Researcher: The target is bacterial citrate lyase subunit beta: MVKAGIDVIRLPKVETAEMMTELVNLVEEAEKEFGREVGSTRVMAAIESALGVVNAYGIASSTDRMMGIALSAEDYTTDMKTHRYPDGAELQYARNAILHAARAAGVSAFDTVFTNMDDPDGFYRETEYIHQLGFDGKSLVNPRQIEMVNSVFEPTEKEIVNAQT

The starting nanobody, numbered sequentially along its chain, is: QVQLVESGGRLVQTGGSLRLSCAASGDTFLIFEMGWFRQAPGKEREFVAAIRTILGRIYYADSVAGRFTISRDNAKNTVALQMNSLKPEDTAIYYCAAELMGVIDDEYKYWGQGTQVTVSS

Structure prediction before any mutation:
Amino acid sequence: MVKAGIDVIRLPKVETAEMMTELVNLVEEAEKEFGREVGSTRVMAAIESALGVVNAYGIASSTDRMMGIALSAEDYTTDMKTHRYPDGAELQYARNAILHAARAAGVSAFDTVFTNMDDPDGFYRETEYIHQLGFDGKSLVNPRQIEMVNSVFEPTEKEIVNAQT
Amino acid sequence: QVQLVESGGRLVQTGGSLRLSCAASGDTFLIFEMGWFRQAPGKEREFVAAIRTILGRIYYADSVAGRFTISRDNAKNTVALQMNSLKPEDTAIYYCAAELMGVIDDEYKYWGQGTQVTVSS
């Protein structure tokens, strides 16, 4: 990734700031090896456990290379001994904890994938909900989801007109 | 992209030992975790062991704990599975798999073609 001009590396299953520090050490070595500017590669942390959620601020603030932190809900709900439900009550704490940690650290917050491909209305509602909370984006599993995510996270025609006036 | 090549599978007697190797090539810097899975005829593929590249955490399935040892040679991008005290129920095709660090992907996406291990009575 650093070799091929990759700008962002996403580390899965992050539970501690130490994991991010170790990643950054590896990235710095790769930048030197491939002749890239040291510090030019950004990183993201995917949080998918109770421990990762509890440590979210330490993770989010662990390095100047941090672009953002993301919730990965499928493994998170397994770790919490629960399931995904349509109303998302099982994710309420994790979403808010990750959002607050990201805002406090000055980085982006990304919401989890939506895996039910047969429920586009559910995908739209969840995407609107996390946009209302203040998330910067949402992870995707399917290219068809790209248009929906972009429609929610772009200014509406009314918002654009009001900002111009 | 990563390519994985397993080697070392063969016929061994019950109670014997065998060492499998998996060589990774391509974007090996991006490997987050390498693991071994196995599939016996008529059975679903099952997890055997894994090792992470960050902080070196190791995981074993209960069925192999204490008998199998996973290790990684960072210099060669090679993962090995030392299998001791082999039993007939360890007979399977053994697959090496890798999960990469990436923009979105956090599942095992790269798999070798497998190596056959047969444990005779």
């Amino acid at each position: 990734m650093v070799k091929a001009g990759i700008d962002v590396i996403r580390l899965p299953k992050v539970e501690t700031a130490e994991m991010m520090t170790e990643l950054v050490n590896l990235v710095e070595e790769a930048e030197k090896e491939f002749g890239r500017e040291v510090g030019s590669t950004r990183v993201m942390a995917a949080i998918e456990s109770a421990l990762g959620v509890v440590n979210a601020y330490g993770i989010a603030s662990s390095t100047d290379r941090m672009m953002g932190i993301a919730l990965s809900a499928e493994d998170y709900t397994t770790d919490m001994k629960t399931h995904r439900y349509p109303d998302g009550a099982e994710l309420q704490y994790a979403r808010n904890a990750i959002l607050h940690a990201a805002r406090a650290a000055g980085v982006s917050a990304f919401d989890t994938v939506f895996t039910n491909m047969d429920d586009p209305d559910g995908f739209y509602r969840e995407t609107e909900y996390i946009h209302q909370l203040g998330f910067d984006g949402k992870s995707l599993v399917n290219p068809r989801q790209i248009e929906m995510v972009n429609s929610v996270f772009e200014p509406t025609e009314k918002e654009i007109v009001n900002a111009q006036t | 992209q990563v390519q994985l090549v397993e080697s070392g599978g063969r016929l061994v007697q019950t109670g014997g030992s065998l060492r499998l190797s998996c060589a990774a090539s391509g974007d090996t810097f991006l490997i987050f975790e390498m693991g071994w899975f196995r599939q016996a005829p008529g059975k679903e593929r099952e997890f055997v062991a894994a090792i992470r590249t960050i902080l070196g955490r190791i995981y074993y399935a209960d069925s192999v704990a204490g008998r199998f040892t996973i290790s990684r040679d960072n210099a060669k991008n090679t993962v090995a599975l030392q299998m001791n005290s082999l039993k007939p129920e360890d007979t399977a095709i053994y697959y090496c798999a890798a999960e990469l660090m990436g923009v979105i992907d956090d599942e095992y996406k790269y798999w070798g073609q497998g190596t056959q291990v047969t444990v005779s009575s």

Modeller: Every structure and binding effect discussed here is computed, not measured.

Researcher: What does the first trial, L55->G/V103->S, do?

Modeller: It is predicted to improve binding and becomes the parent. In CDR2, L55 lies against target E18, M19 and E22, whereas glycine hydrogen-bonds to E22 through its backbone. Losing the side chain may let the loop settle closer, and binder I54 now reaches target L11. In CDR3, S103 only brushes the target, as valine does. Neither mutation can be credited alone.

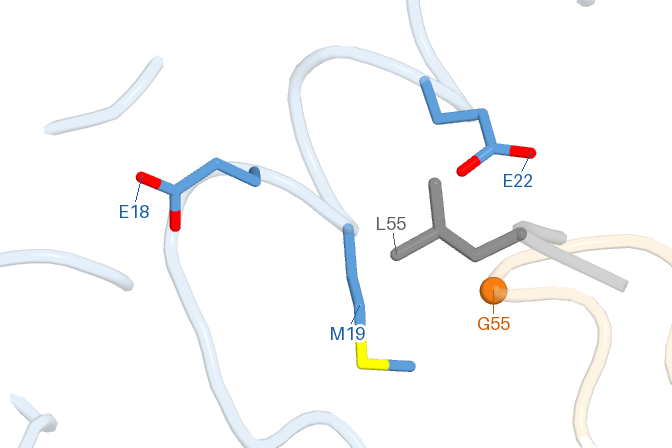
L55->G beside target E18, M19 and E22, with old side chains gray, new ones orange and target residues blue. Only one of the repeated predictions is pictured each time, with dashes for its possible hydrogen bonds; the discussion ignores those that don't recur across predictions.

Researcher: And F29->V/L30->N, in CDR1?

Modeller: The ranking is essentially unchanged, so the parent stays. F29 rests on target A30 and F34, while valine contacts I9, L26, V27 and A30. N30 keeps little of leucine's contact with target I9. This greasy patch seems to accept a smaller hydrophobic residue at 29.

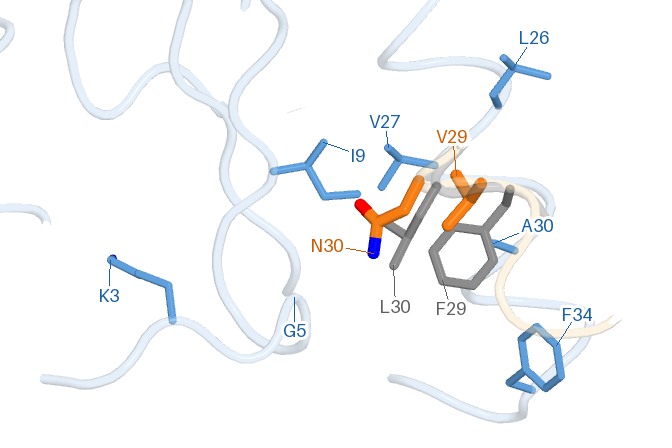
F29->V/L30->N near target I9, L26, A30 and F34.

Researcher: What about G55->R/S103->Y/D106->G?

Modeller: It ranks far worse, and no reliable binding arrangement emerges. The parent's D106 forms a salt bridge with target K13, which glycine cannot make, and two small residues become bulky. Lost charge pairing and crowding are both plausible causes.

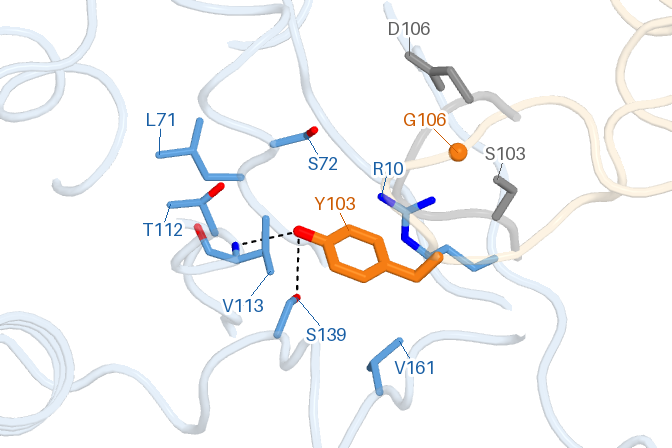
S103->Y/D106->G with target R10, S72 and V161.

Researcher: How does F29->L/R52->E/M101->F fare?

Modeller: It is predicted to weaken binding. L29 loses target F34, and E52 hardly meets target K13 despite their opposite charges. F101 keeps target I9 and L23 but gives up L11. The binder shifts, losing the backbone bond from G102 to target R10 and the D106 salt bridge. A rigid ring may fit here less easily than flexible methionine.

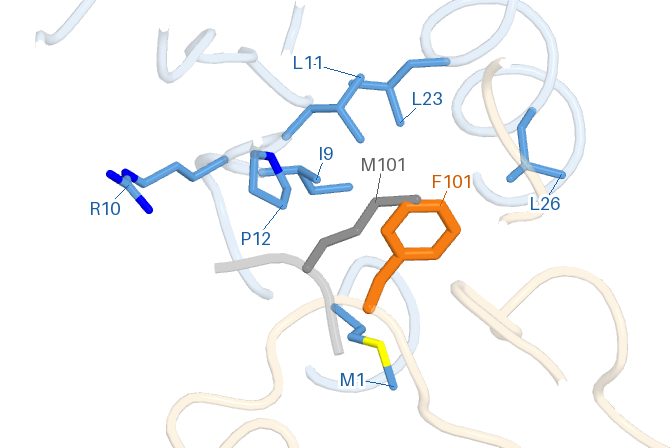
M101->F among target I9, L11, L23 and L26.

Researcher: What happens with G102->N/I104->L/K109->D, all in CDR3?

Modeller: This ranks better and is carried forward. G102 makes a backbone bond to target R10, while asparagine bonds to the backbone of both V8 and R10. An amide suits a strand's exposed edge because it can both donate and accept hydrogen bonds. L104 also settles against target R10, which isoleucine only grazes. Position 109 has no lasting contact either way.

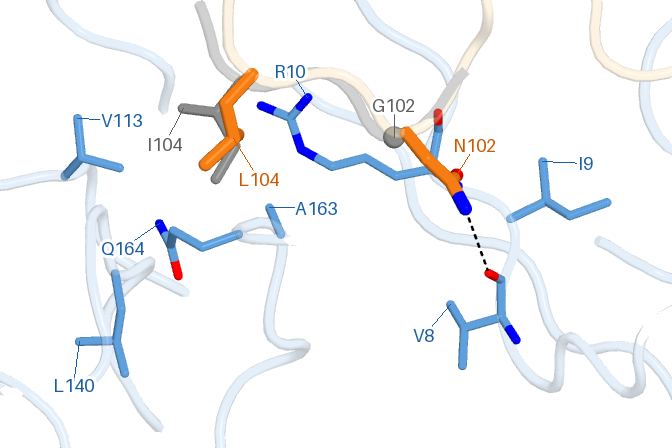
G102->N/I104->L near target V8, R10 and L140.

Researcher: And F29->L/F32->Y/R57->P?

Modeller: Binding is predicted to weaken. L29 reaches target L26 but loses M1, A30 and F34. Y32 keeps phenylalanine's contacts with target L11, P12 and K13. Proline removes the faint contact of R57 with target E15 and may constrain CDR2, so the cost could arise in either loop.

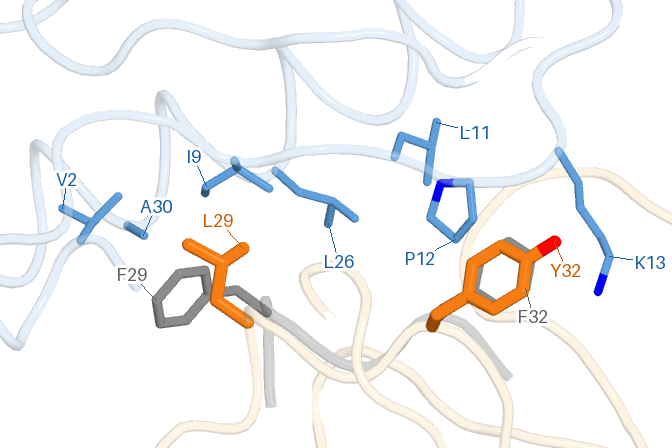
F29->L/F32->Y with target L11, P12, K13 and A30.

Researcher: What does F32->I/R52->D do?

Modeller: It is predicted to impair binding greatly. Both original residues lie against target K13, and neither replacement does. Binder E33 gains a salt bridge to that lysine, but D106 loses its own, and M101 leaves target L11. The shorter side chains apparently disturb the packing around the lysine.

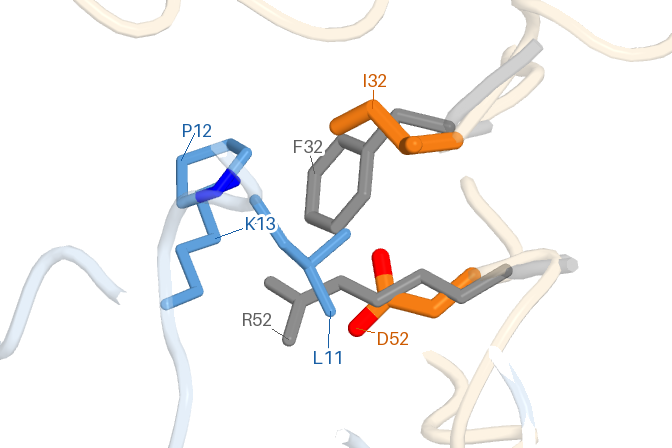
F32->I/R52->D beside target L11, P12 and K13.

Researcher: How about G55->I/L100->P/L104->K?

Modeller: That ranks far worse. I55 keeps the backbone bond to target E22 and adds contact with E18 and M19. P100 loses a faint contact with target M1 and could distort CDR3. K104 leaves target R10, perhaps repelled by its like charge, and CDR1 loses contact with target M1 and V2.

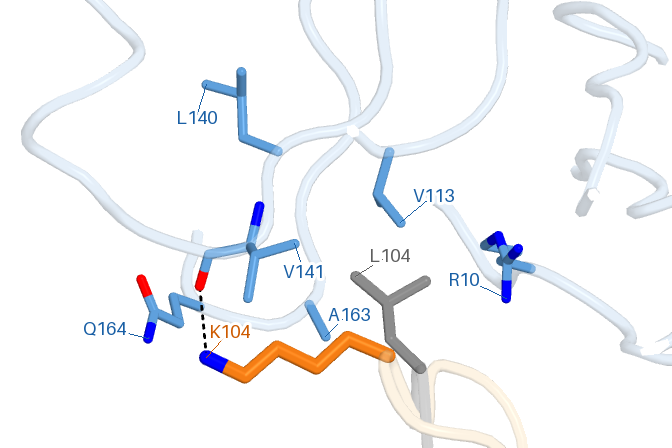
L104->K near target R10 and V141.

Researcher: And I58->T/S103->N/L104->D?

Modeller: The predicted binding holds level, and the parent is kept. D104 replaces packing on target R10 with a salt bridge and hydrogen-bonds to target S72, but sits near the like-charged E48. N103 loses the backbone bond that S103 makes to R10 in this parent. Position 58 has no stable contact. Gains and losses may cancel.

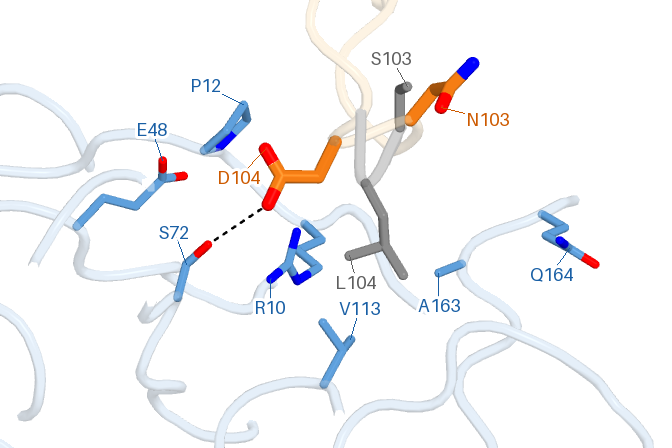
S103->N/L104->D with target R10, E48 and S72.

Researcher: What about D27->M/F29->Y, in CDR1?

Modeller: The pair is predicted to strengthen binding and becomes the parent. D27 touches target M1, whereas methionine lies on I6, a natural hydrophobic partner. Y29 keeps target I9, A30 and F34, and exchanges M1 and V2 for L26 on the helix. Better hydrophobic matching may explain the gain, though the two mutations' shares are unknown.

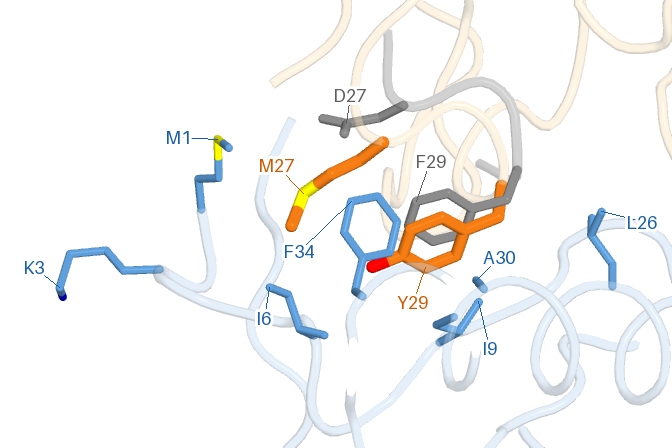
D27->M/F29->Y near target I6, I9, L26 and F34.

Researcher: How does T53->M/G55->R/L104->K compare?

Modeller: It ranks worse. Position 53 stays marginal, and R55 keeps the bond to target E22 while touching M19. Lysine again abandons target R10 and also loses leucine's contact with V161. Binder N102 loses its bond to target V8, and Y29 leaves target L26. Charge repulsion at 104 is again a possible cause.

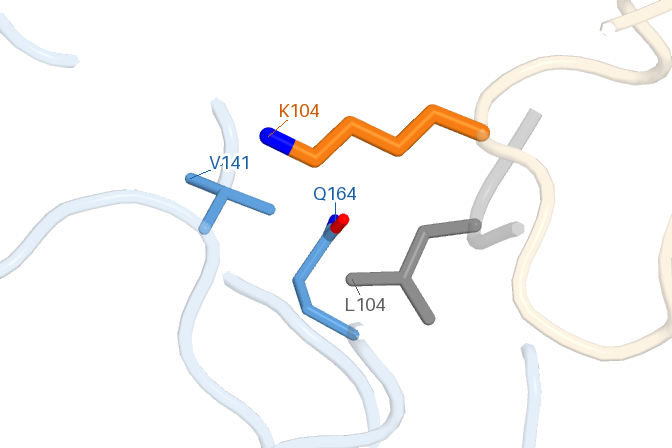
L104->K near target V141 and Q164, with the old binder laid onto the new pose.

Researcher: And Y29->M/N102->I/S103->K?

Modeller: These are predicted to weaken binding sharply. M29 keeps target A30 and F34 but loses I9 and L26. The hydrogen bonds from 102 and 103 to the target strand disappear, and L104 comes off target R10. Isoleucine has no polar group to replace the amide, and lysine brings positive charge near an arginine.

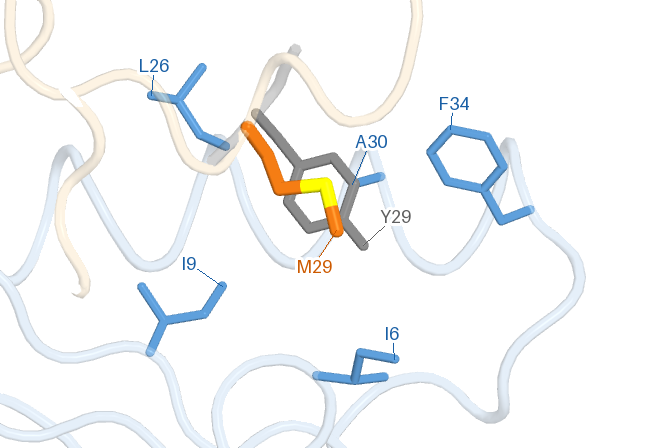
Y29->M with target I9, L26, A30 and F34.

Researcher: What comes of Y29->E/I54->R/M101->V?

Modeller: It ranks far worse, with no dependable placement of the binder. In the parent, these three residues cover a hydrophobic surface including target I9, L11, L23 and L26. Burying two charges there would probably be costly, and valine lacks methionine's reach.

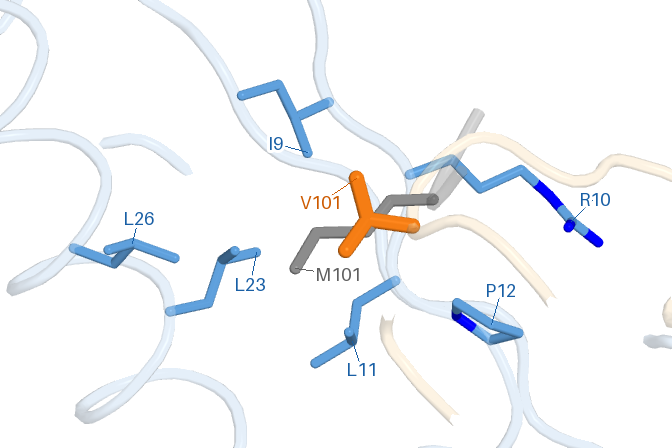
M101->V among target I9, L11, P12 and L23.

Researcher: And F32->D/I54->L/D106->S?

Modeller: The prediction is greatly impaired binding. D32 keeps only target P12 of the three residues under the ring, and S106 loses the salt bridge to target K13. L54 trades target M19 for L26, and the G55 bond to target E22 disappears. New bonds from binder R52 to the target backbone apparently cannot compensate.

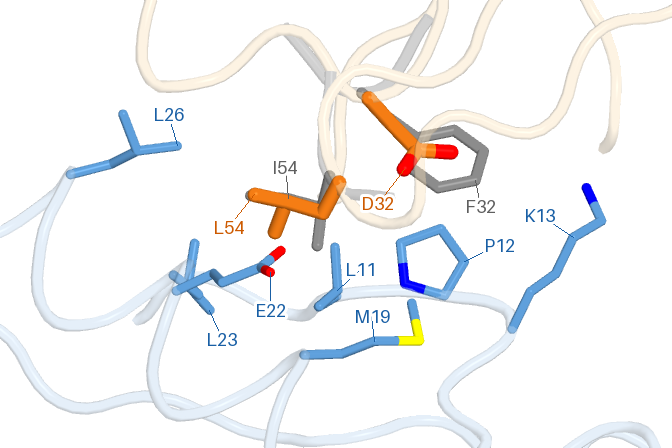
F32->D/I54->L with target P12, K13, M19 and L26.

Researcher: What about N102->M/S103->V/D105->N?

Modeller: This ranks far worse. M102 and V103 only skim the target strand, losing the hydrogen bonds to V8 and R10. Position 105 has no persistent contact in either form. As with isoleucine at 102, the result suggests that hydrophobic bulk cannot replace these bonds.

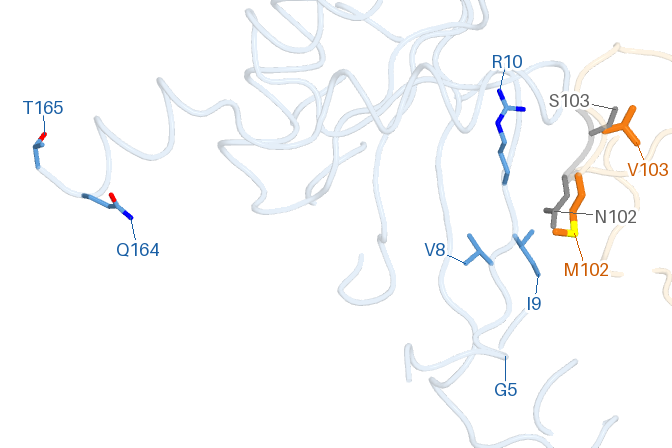
N102->M/S103->V beside target V8, I9 and R10.

Researcher: How does I54->L/L104->V do?

Modeller: It is predicted to impair binding. L54 again exchanges target M19 for L26, while binder Y29 again loses L26, suggesting that the two compete for it. The shorter V104 loses target V161 and only grazes R10. Even conservative swaps seem to disturb this fit.

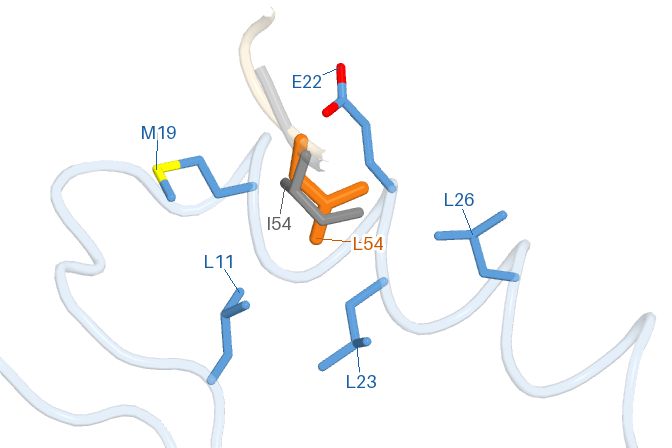
I54->L among target L11, M19, L23 and L26.

Researcher: And M101->P/S103->I?

Modeller: It ranks far worse, and the binder finds no convincing position. M101 spans target I9, L11, P12 and L23, which proline could hardly do. Proline also restricts the backbone just before the residues that bond to the target strand, and isoleucine adds bulk among them.

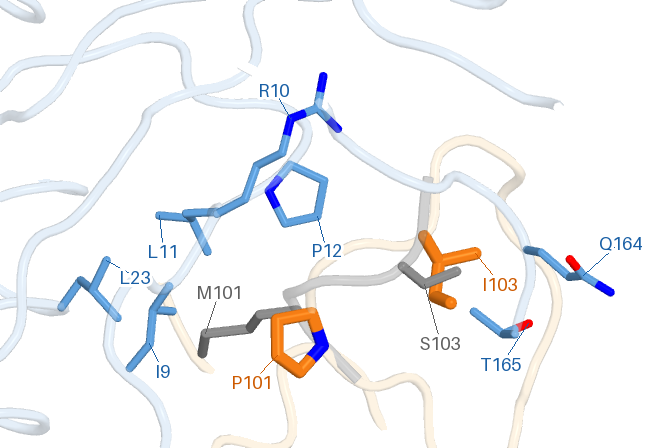
M101->P/S103->I near target I9, R10, L11 and L23.

Researcher: What does Y29->F/R52->E do?

Modeller: It makes no clear difference to the ranking, so the parent stays. F29 keeps target L26, A30 and F34, exchanging I9 for V2. E52 removes a like-charge pairing with target K13 but scarcely touches it. Binder D106 loses its salt bridge while R57 gains a bond to the K13 backbone. So this reversal at 52 can be tolerated, and may not explain the earlier loss with M101->F.

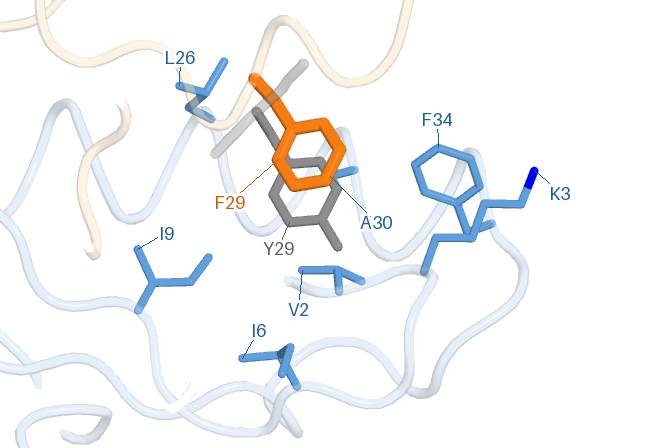
Y29->F with target V2, I9, L26, A30 and F34.

Researcher: Which design is best overall?

Modeller: The parent from trial 10, carrying D27->M/F29->Y/L55->G/G102->N/V103->S/I104->L/K109->D. It ranks far better than the start, with moderate confidence in its predicted interface.

Its sequence is: QVQLVESGGRLVQTGGSLRLSCAASGMTYLIFEMGWFRQAPGKEREFVAAIRTIGGRIYYADSVAGRFTISRDNAKNTVALQMNSLKPEDTAIYYCAAELMNSLDDEYDYWGQGTQVTVSS

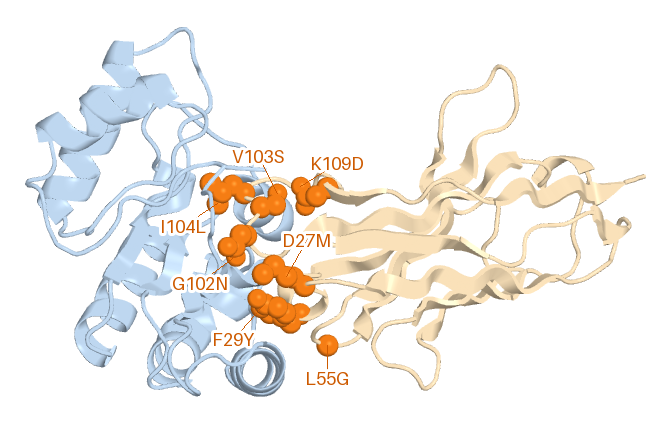
The whole final complex, with the target pale blue, the binder pale orange and side chains that differ from the start as orange spheres.

Researcher: What does this target want from a binder?

Modeller: The predictions favor hydrophobic cover for its strand and neighboring helix. On the binder, that means methionine at 27 against target I6, an aromatic at 29 against L26, A30 and F34, isoleucine at 54 against M19 and L23, and methionine at 101 across I9 and L11. Valine at 29 is tolerated in one pairing. A ring at 32 covers target L11, P12 and K13.

They also favor hydrogen bonds, from binder N102 and S103 to the strand at target V8 and R10, and from the G55 backbone to target E22. Target R10 accepts leucine or aspartate at 104, while binder D106 and R57 pair with target K13 and E15.

Since mutations come in groups, individual blame is uncertain. Still, the predictions argue against charges on the hydrophobic patch, lysine near target R10, hydrophobic replacements at 102, loss of the ring at 32 and proline in the binding loops.